Substitutions in a nanobody designed against an Ascaridoidea globin

A lone tryptophan stands out at this binding site, a helical surface where hydrophobic side chains lie among charged ones. The target is a globin domain-containing protein from Ascaridoidea, and the binder is a 117-residue nanobody. Every structure and outcome here is computed, and none comes from an assay.

Target sequence: MYRLEYCNNLRPRCMDRLNARQRHIVQETFKVLDEDAAKAGLTIYARLLCKYPQYKNIWPQFRAIPDSSLVMSRELQMYGIVFMNAMRYIVDNIDNDEAIKEKIISIAGSHKKWGVHKTHIKNILVELLEVLCDRLRRNDPEVNDAWTVFIITLADLIDEVAN

Starting nanobody: QVQLVESGGGLVQAGDSLRLSCAASGRTSSIDVMGWFRQAPGKERERVASINTNGDITDYADSVKGRFTISRDNAKRTLYLQMNTLKPEDTAVYYCAALEYFDWSYWGQGTQVTVSS

Computed backbone of the complex, before any changes:
Amino acid sequence: MYRLEYCNNLRPRCMDRLNARQRHIVQETFKVLDEDAAKAGLTIYARLLCKYPQYKNIWPQFRAIPDSSLVMSRELQMYGIVFMNAMRYIVDNIDNDEAIKEKIISIAGSHKKWGVHKTHIKNILVELLEVLCDRLRRNDPEVNDAWTVFIITLADLIDEVAN
Amino acid sequence: QVQLVESGGGLVQAGDSLRLSCAASGRTSSIDVMGWFRQAPGKERERVASINTNGDITDYADSVKGRFTISRDNAKRTLYLQMNTLKPEDTAVYYCAALEYFDWSYWGQGTQVTVSS
């Protein structure tokens, strides 16, 4: 006689993987990036495309930007702001499951169209964390842990809705 | 849920100026960027200019830099394209568009601009 174990991988809704302190850390430290969101977004994308040049072919908005002009590109800066606006909305609403779910559905729709997968999402969010750590001028394990949980949770949520 | 309506197109002579307007209505709170695109006969549609919601970041196609200026009036929810020193090569249907996340999801009907020599 065989019993199938009930699948315990039902995802907690939205940000349940983060405890209250971790949610607070994410919200407070994100403000450091948001002090100059345009520069932060540009730096995140410049780092991403330097590390993963092939990513220019995934996002349609990147295909037109010459490699030699990335750090001076107003177009890349514009798309960095779009990215930062999306992140700000999610971070500001970290405790609001309905608001996050609505935003995730919108993001996932676009990602499915472009063939963006969980790994691509994680890689850009890792670059965000790197830029954040540079601006904080310290390597705080508690900040790194909170953001790591946030990154994995967000990437999983977007990927689940896209697929 | 965003509607865009262009106006201001017409027939002009080379060297003339023309100002396009785009009225936005509906739920615009999700719009991050607005822009002007154009499509000449037999060519692909191309981006002409874009501006973020705050108005502090603008970008232009190389072919129009120094001649065209994008701007917006937040109180009127209106986007503008001031086109100076027009050339016959600027002849096209001009479209207003709005970006939601990374998708240009909303488009106006287009307004014809014709520049004769």

Numbering runs sequentially along each chain rather than following an antibody scheme. In the starting model, the binder's CDR3 residues Tyr101 and Phe102 both touch that tryptophan, target Trp114, while its CDR1 and CDR2 loops cover target Met78, Ile81 and Val82. Each mutant is compared with the parent sequence, meaning the best design so far.

Q: Would swapping the parent sequence for the Asn52→Trp mutant improve predicted binding?

A: No, it is a large setback. Asn52 in CDR2 only grazes target Met78 and Ile81, and with tryptophan there the model finds no reliable binding arrangement. The bulky ring may simply lack room.

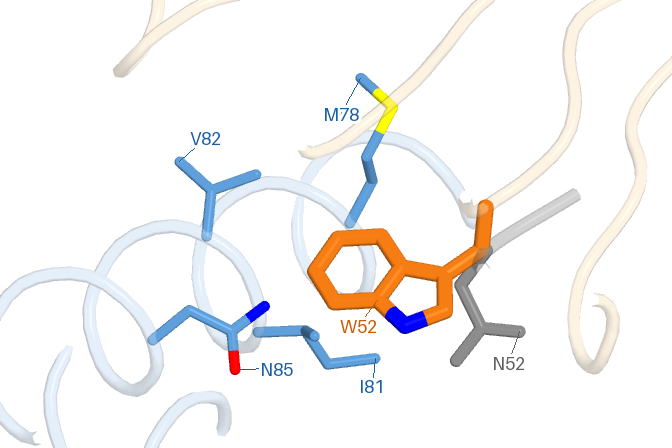
Asn52→Trp, with the old side chain in gray, the new one in orange, and target Met78, Ile81, Val82 and Asn85 in blue. Only one of the repeated predictions is pictured each time, with dashes for its possible hydrogen bonds; some don't hold up in repeat predictions, and the text doesn't count them.

Q: Is the nanobody a worse binder after Ser50→Asp/Asp103→Thr?

A: Yes, it is predicted to bind worse, and its placement is uncertain. Ser50 in CDR2 brushes target Met78, while Asp103 in CDR3 hydrogen-bonds to target Ser110 and forms a salt bridge with Lys113. Either adding charge beside the methionine or removing it beside the lysine could be responsible.

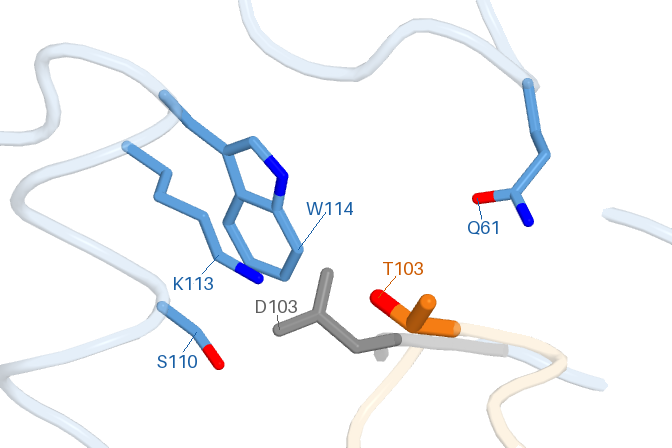
Asp103→Thr beside target Ser110, Lys113 and Trp114.

Q: Should Ser50→Thr/Tyr101→Arg go into affinity maturation?

A: No; the pair severely undermines predicted binding. Tyr101 lies against target Ala86, Ile107, Ser110, His111 and Trp114, hydrogen-bonding to the histidine. A flexible cation probably replaces that ring poorly, but no convincing complex emerges, and the branched threonine near target Met78 may share the blame.

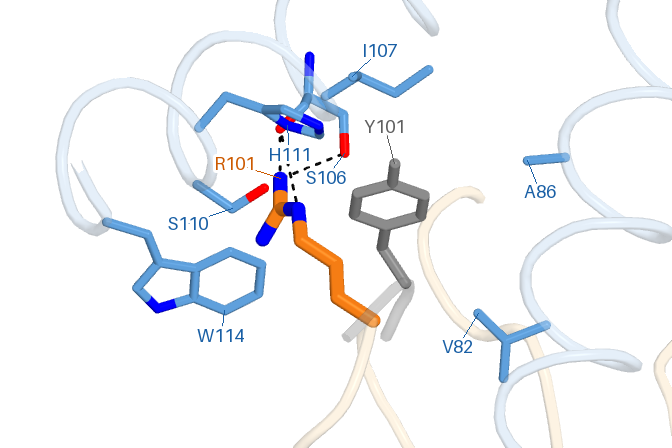
Tyr101→Arg among target Ile107, Ser110, His111 and Trp114.

Q: Is the Val33→Phe/Asp103→Glu mutant worse at binding than the parent sequence?

A: No, it is predicted to be better, and it becomes the parent sequence. In CDR1, Val33 touches only target Met78, whereas phenylalanine also spans hydrophobic Ile81 and Val82. The longer Glu103 keeps the salt bridge to target Lys113 and trades the Ser110 hydrogen bond for packing and a hydrogen bond with Trp114. Elsewhere, binder Asp59 gains a salt bridge to target Arg74. This mutant alone cannot divide the credit.

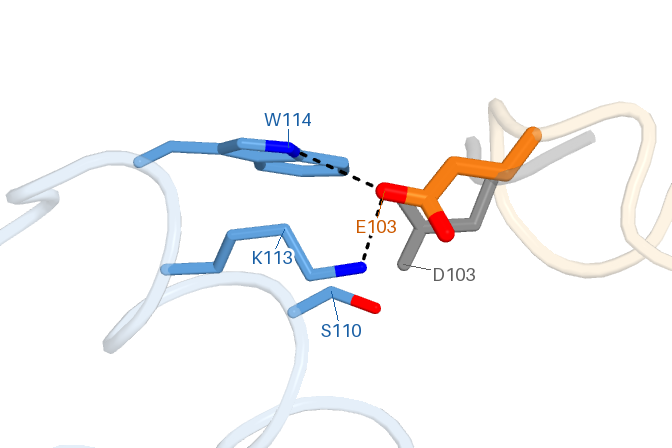
Asp103→Glu beside target Ser110, Lys113 and Trp114.

Q: Would adopting Leu99→Lys/Phe102→Leu improve the design?

A: No, predicted binding falls sharply, leaving no dependable pose. In the parent's CDR3, Leu99 touches target Met78, and Phe102 nestles among target Tyr45, Gln61, Tyr79, Val82, Phe83 and Trp114. Lysine brings charge to a nonpolar contact and leucine removes a ring from an aromatic pocket, so either could hurt.

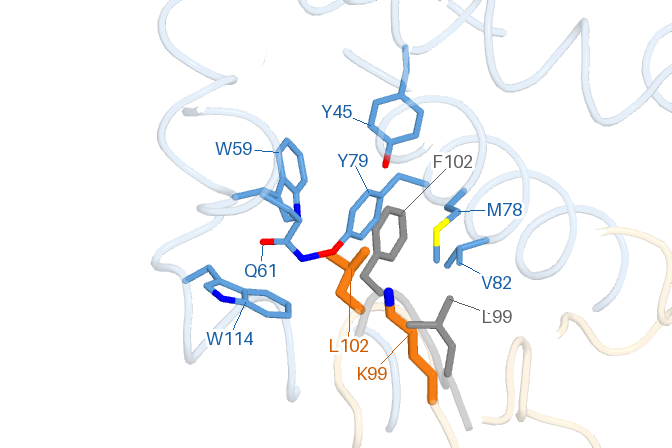
Leu99→Lys/Phe102→Leu with target Tyr45, Met78, Tyr79 and Trp114.

Q: Does the nanobody bind worse after Phe33→Met/Tyr101→Arg/Glu103→Thr?

A: Yes, far worse by prediction, and it cannot be placed reliably. The substitutions remove the ring covering target Met78, Ile81 and Val82, the tyrosine bonded to target His111, and the charge paired with target Lys113. Both mutants carrying Arg101 fare very badly, though neither isolates it.

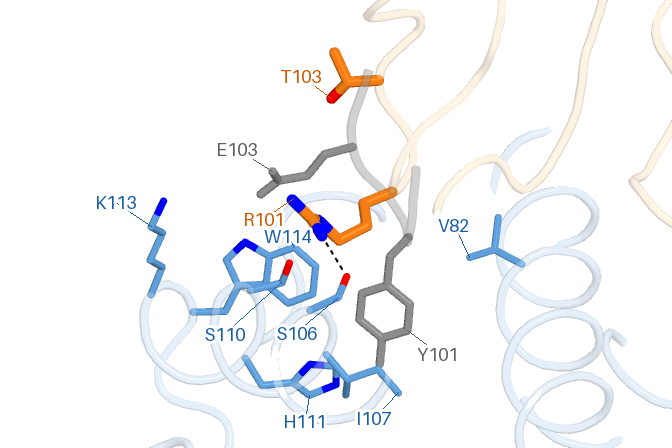
Tyr101→Arg/Glu103→Thr near target His111, Lys113 and Trp114.

Q: Does Leu99→Ala/Tyr101→Phe/Phe102→Leu belong in affinity maturation?

A: No; it greatly weakens modelled binding. CDR3 gives up bulk beside target Met78, a hydroxyl beside target His111, and a ring beside target Tyr45 and Tyr79. Each substitution stays hydrophobic, which suggests that shape or hydrogen bonding also matters, although there is no trustworthy structure to show how.

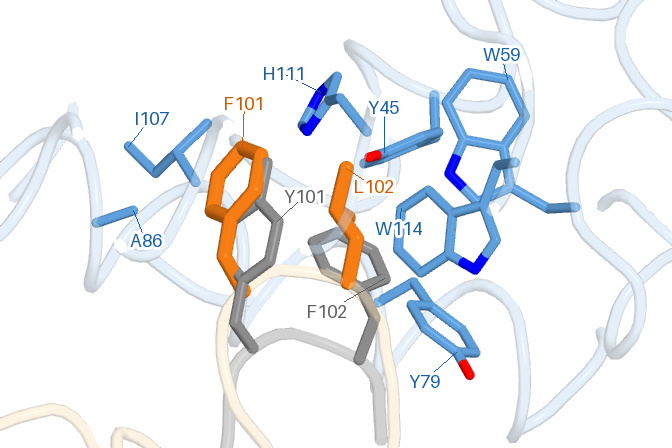
Tyr101→Phe/Phe102→Leu among target Tyr45, Tyr79, His111 and Trp114.

Q: Is the Phe33→Glu mutant a poorer binder than the parent sequence?

A: Yes, it is predicted to be much poorer, with no settled binding mode. Phe33 rests on target Met78, Ile81 and Val82. A carboxylate there would probably have to shed water without finding a polar partner in return.

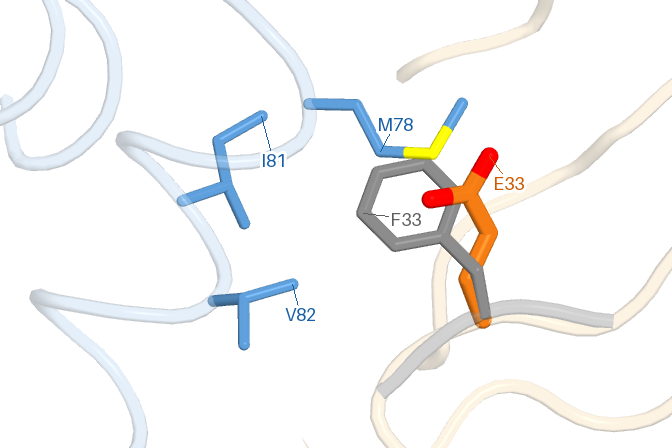
Phe33→Glu, overlaid on the parent's pose, with target Met78, Ile81 and Val82.

Q: Would switching to Asn52→Ser/Asn54→Arg/Phe102→Tyr give a better binder?

A: Yes, it is a predicted improvement, and all three substitutions carry forward. Tyr102 keeps the packing against target Tyr45, Tyr79, Val82 and Trp114 and adds a hydrogen bond to Tyr45, while losing Gln61 and Phe83. In CDR2, neither asparagine holds a steady contact, nor does Ser52, and Arg54 sits near the like charge of target Arg88. The new hydrogen bond is a plausible explanation, but it is not tested alone.

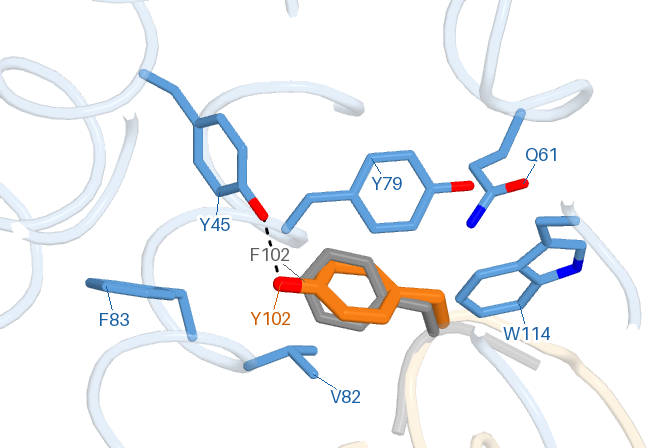
Phe102→Tyr among target Tyr45, Tyr79, Val82 and Trp114.

Q: Is binding weaker after Glu103→Asp?

A: Yes, it is computed to be weaker. The shorter acid still pairs with target Lys113 but no longer leans on Trp114, and binder Phe33 loses touch with target Val82. This reversal suggests that glutamate's extra reach is useful even when the charge is unchanged.

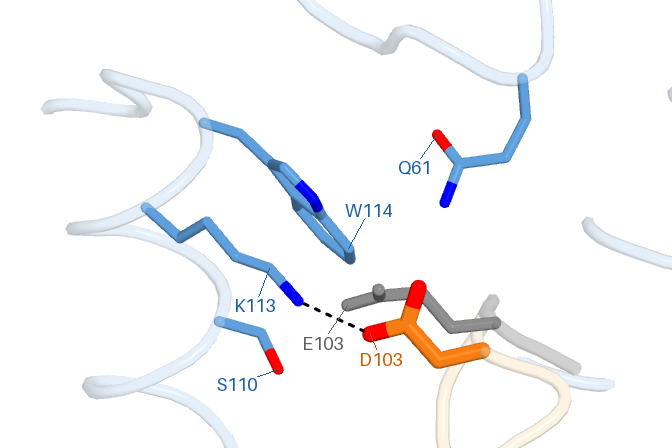
Glu103→Asp beside target Ser110, Lys113 and Trp114.

Q: Should affinity maturation include Asp32→Ile/Phe33→Leu?

A: No; predicted binding suffers badly, and no credible complex forms. Asp32 in CDR1 touches target Val82 and hydrogen-bonds to Asn85, but isoleucine has no polar side-chain group to offer. Leucine may also cover the target's Met78, Ile81 and Val82 less fully than phenylalanine does.

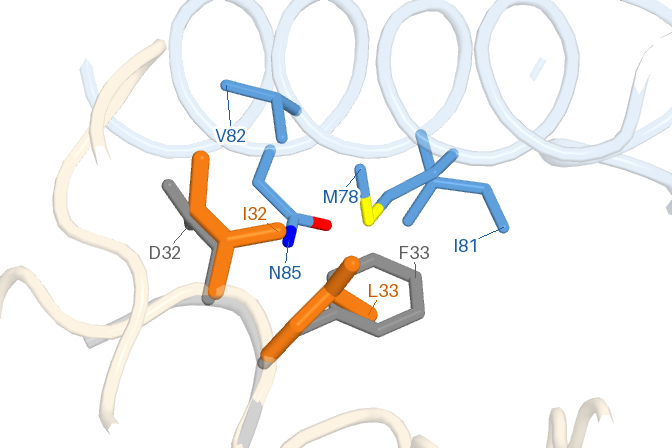
Asp32→Ile/Phe33→Leu, overlaid on the parent's pose, with target Met78, Ile81, Val82 and Asn85.

Q: Is the Ile57→Leu mutant worse at binding the target?

A: No, it is predicted to be better, and it becomes the parent sequence. By now Ile57 in CDR2 touches only target Ile81, whereas leucine also reaches Gln77 and Met78. Binder Arg54 additionally settles against target Arg88. Leucine and isoleucine are the same size, so moving the branch outward probably improves the fit.

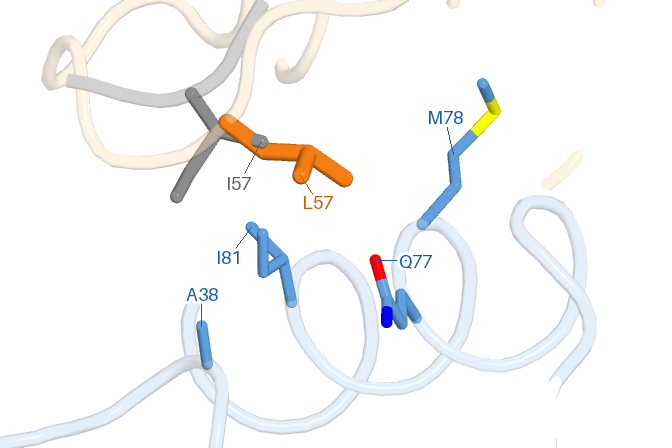
Ile57→Leu near target Gln77, Met78 and Ile81.

Q: Would replacing the parent sequence with the Asp56→Ser mutant help?

A: No, it is a predicted setback. Asp56 in CDR2 rests against target Ile81, while serine makes no lasting contact, and neighboring binder Leu57 loses target Met78. Aspartate may help hold this loop against the helix.

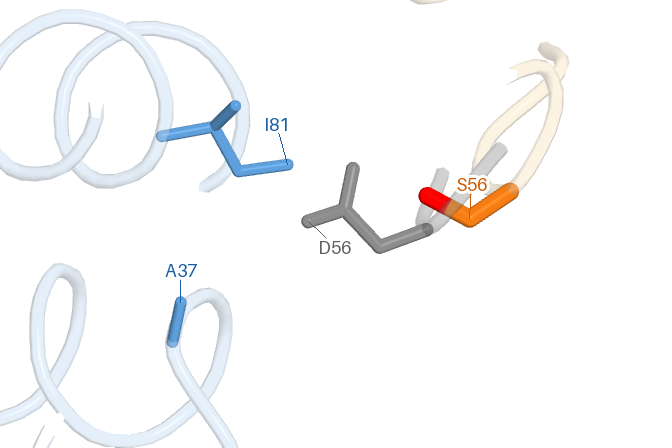
Asp56→Ser near target Ala37 and Ile81.

Q: Is the nanobody a worse binder after Tyr102→Ile?

A: Yes, it is expected to bind worse. Isoleucine keeps target Tyr79 and Trp114 and picks up Gln61, but loses Val82 and both the packing and hydrogen bond with Tyr45. Elsewhere, binder Arg54 gains a salt bridge to target Asp34, while binder Arg47 loses one to target Glu75 and binder Tyr101 parts from target Ile107. The pocket seems to prefer an aromatic ring.

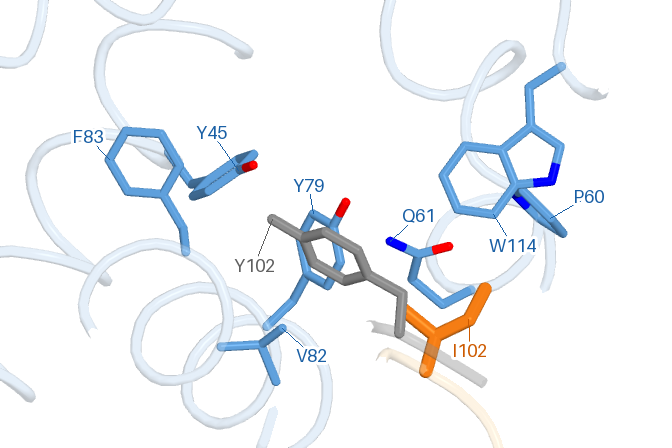
Tyr102→Ile among target Tyr45, Gln61, Tyr79 and Trp114.

Q: Should Arg54→Ser/Asp56→Asn go into affinity maturation?

A: No; the pair lowers predicted binding. Serine removes the possible repulsion with target Arg88 but also the packing against it. Asn56 does not keep aspartate's contact with target Ile81, and binder Leu57 again loses target Met78. Lost packing may outweigh any electrostatic relief, though neither substitution is isolated.

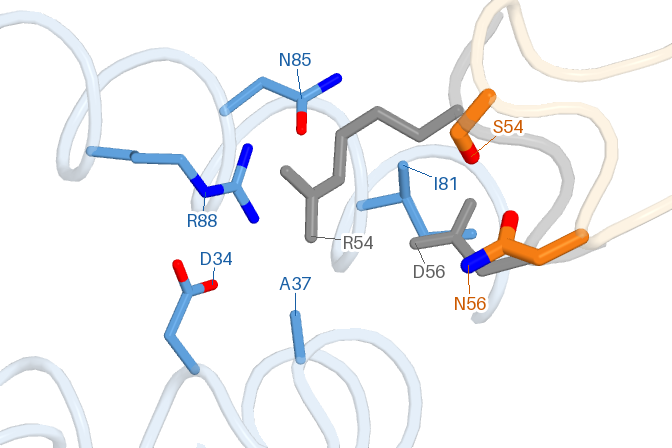
Arg54→Ser/Asp56→Asn near target Asp34, Ile81 and Arg88.

Q: Does the Phe33→Arg/Asp59→Arg mutant bind worse than the parent sequence?

A: Yes, it is predicted to be far worse, with no reliable fit. One arginine brings charge to target Met78, Ile81 and Val82. The other replaces the CDR2 acid paired with target Arg74, presumably turning attraction into repulsion. Either could explain the loss.

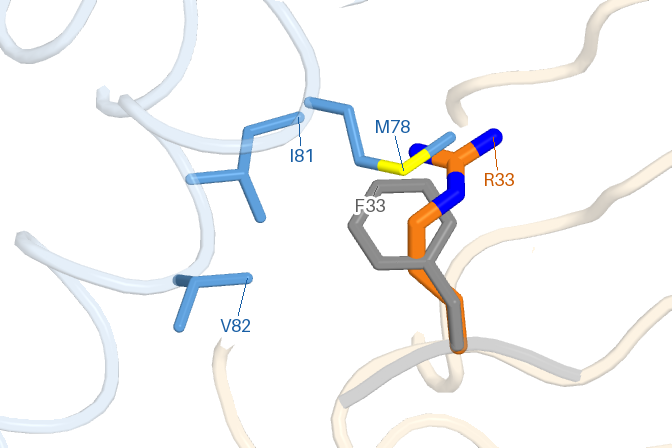
Phe33→Arg, overlaid on the parent's pose, with target Met78, Ile81 and Val82.

The best design overall carries Val33→Phe/Asn52→Ser/Asn54→Arg/Ile57→Leu/Phe102→Tyr/Asp103→Glu. It is predicted to bind far better than the starting nanobody, with moderate confidence in the modelled interface.

Final sequence: QVQLVESGGGLVQAGDSLRLSCAASGRTSSIDFMGWFRQAPGKERERVASISTRGDLTDYADSVKGRFTISRDNAKRTLYLQMNTLKPEDTAVYYCAALEYYEWSYWGQGTQVTVSS

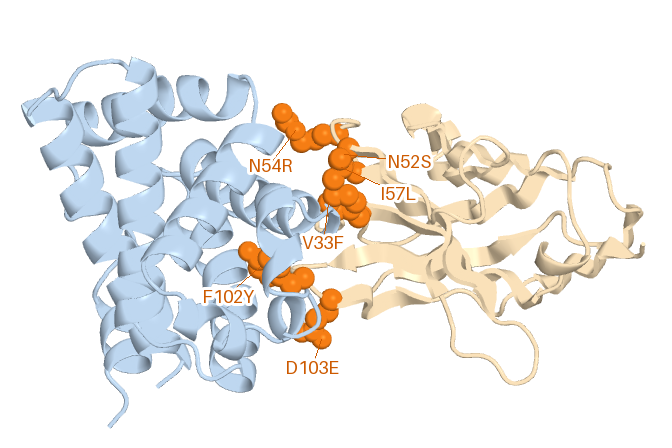
The final complex, with the target in pale blue, the binder in pale orange, and side chains that differ from the start as orange spheres.

The predictions favor a binder that covers two patches. On the target's Met78, Ile81 and Val82, they favor a broad hydrophobic side chain such as phenylalanine at binder position 33, alongside Leu57 and Asp56. Around target Trp114, they favor aromatic rings at binder positions 101 and 102, where tyrosines hydrogen-bond to target His111 and Tyr45, and a glutamate at 103 that reaches both target Lys113 and Trp114. Binder Asp32, Arg47 and Asp59 supply polar partners for target Asn85, Glu75 and Arg74, respectively, although none is tested alone.

The predictions disfavor charge at binder position 33, tryptophan at 52, serine at 56, an aliphatic side chain at 102 and a shorter acid at 103. Positive charge at 59, 99 or 101 also looks unfavorable, but that evidence comes only from combined substitutions.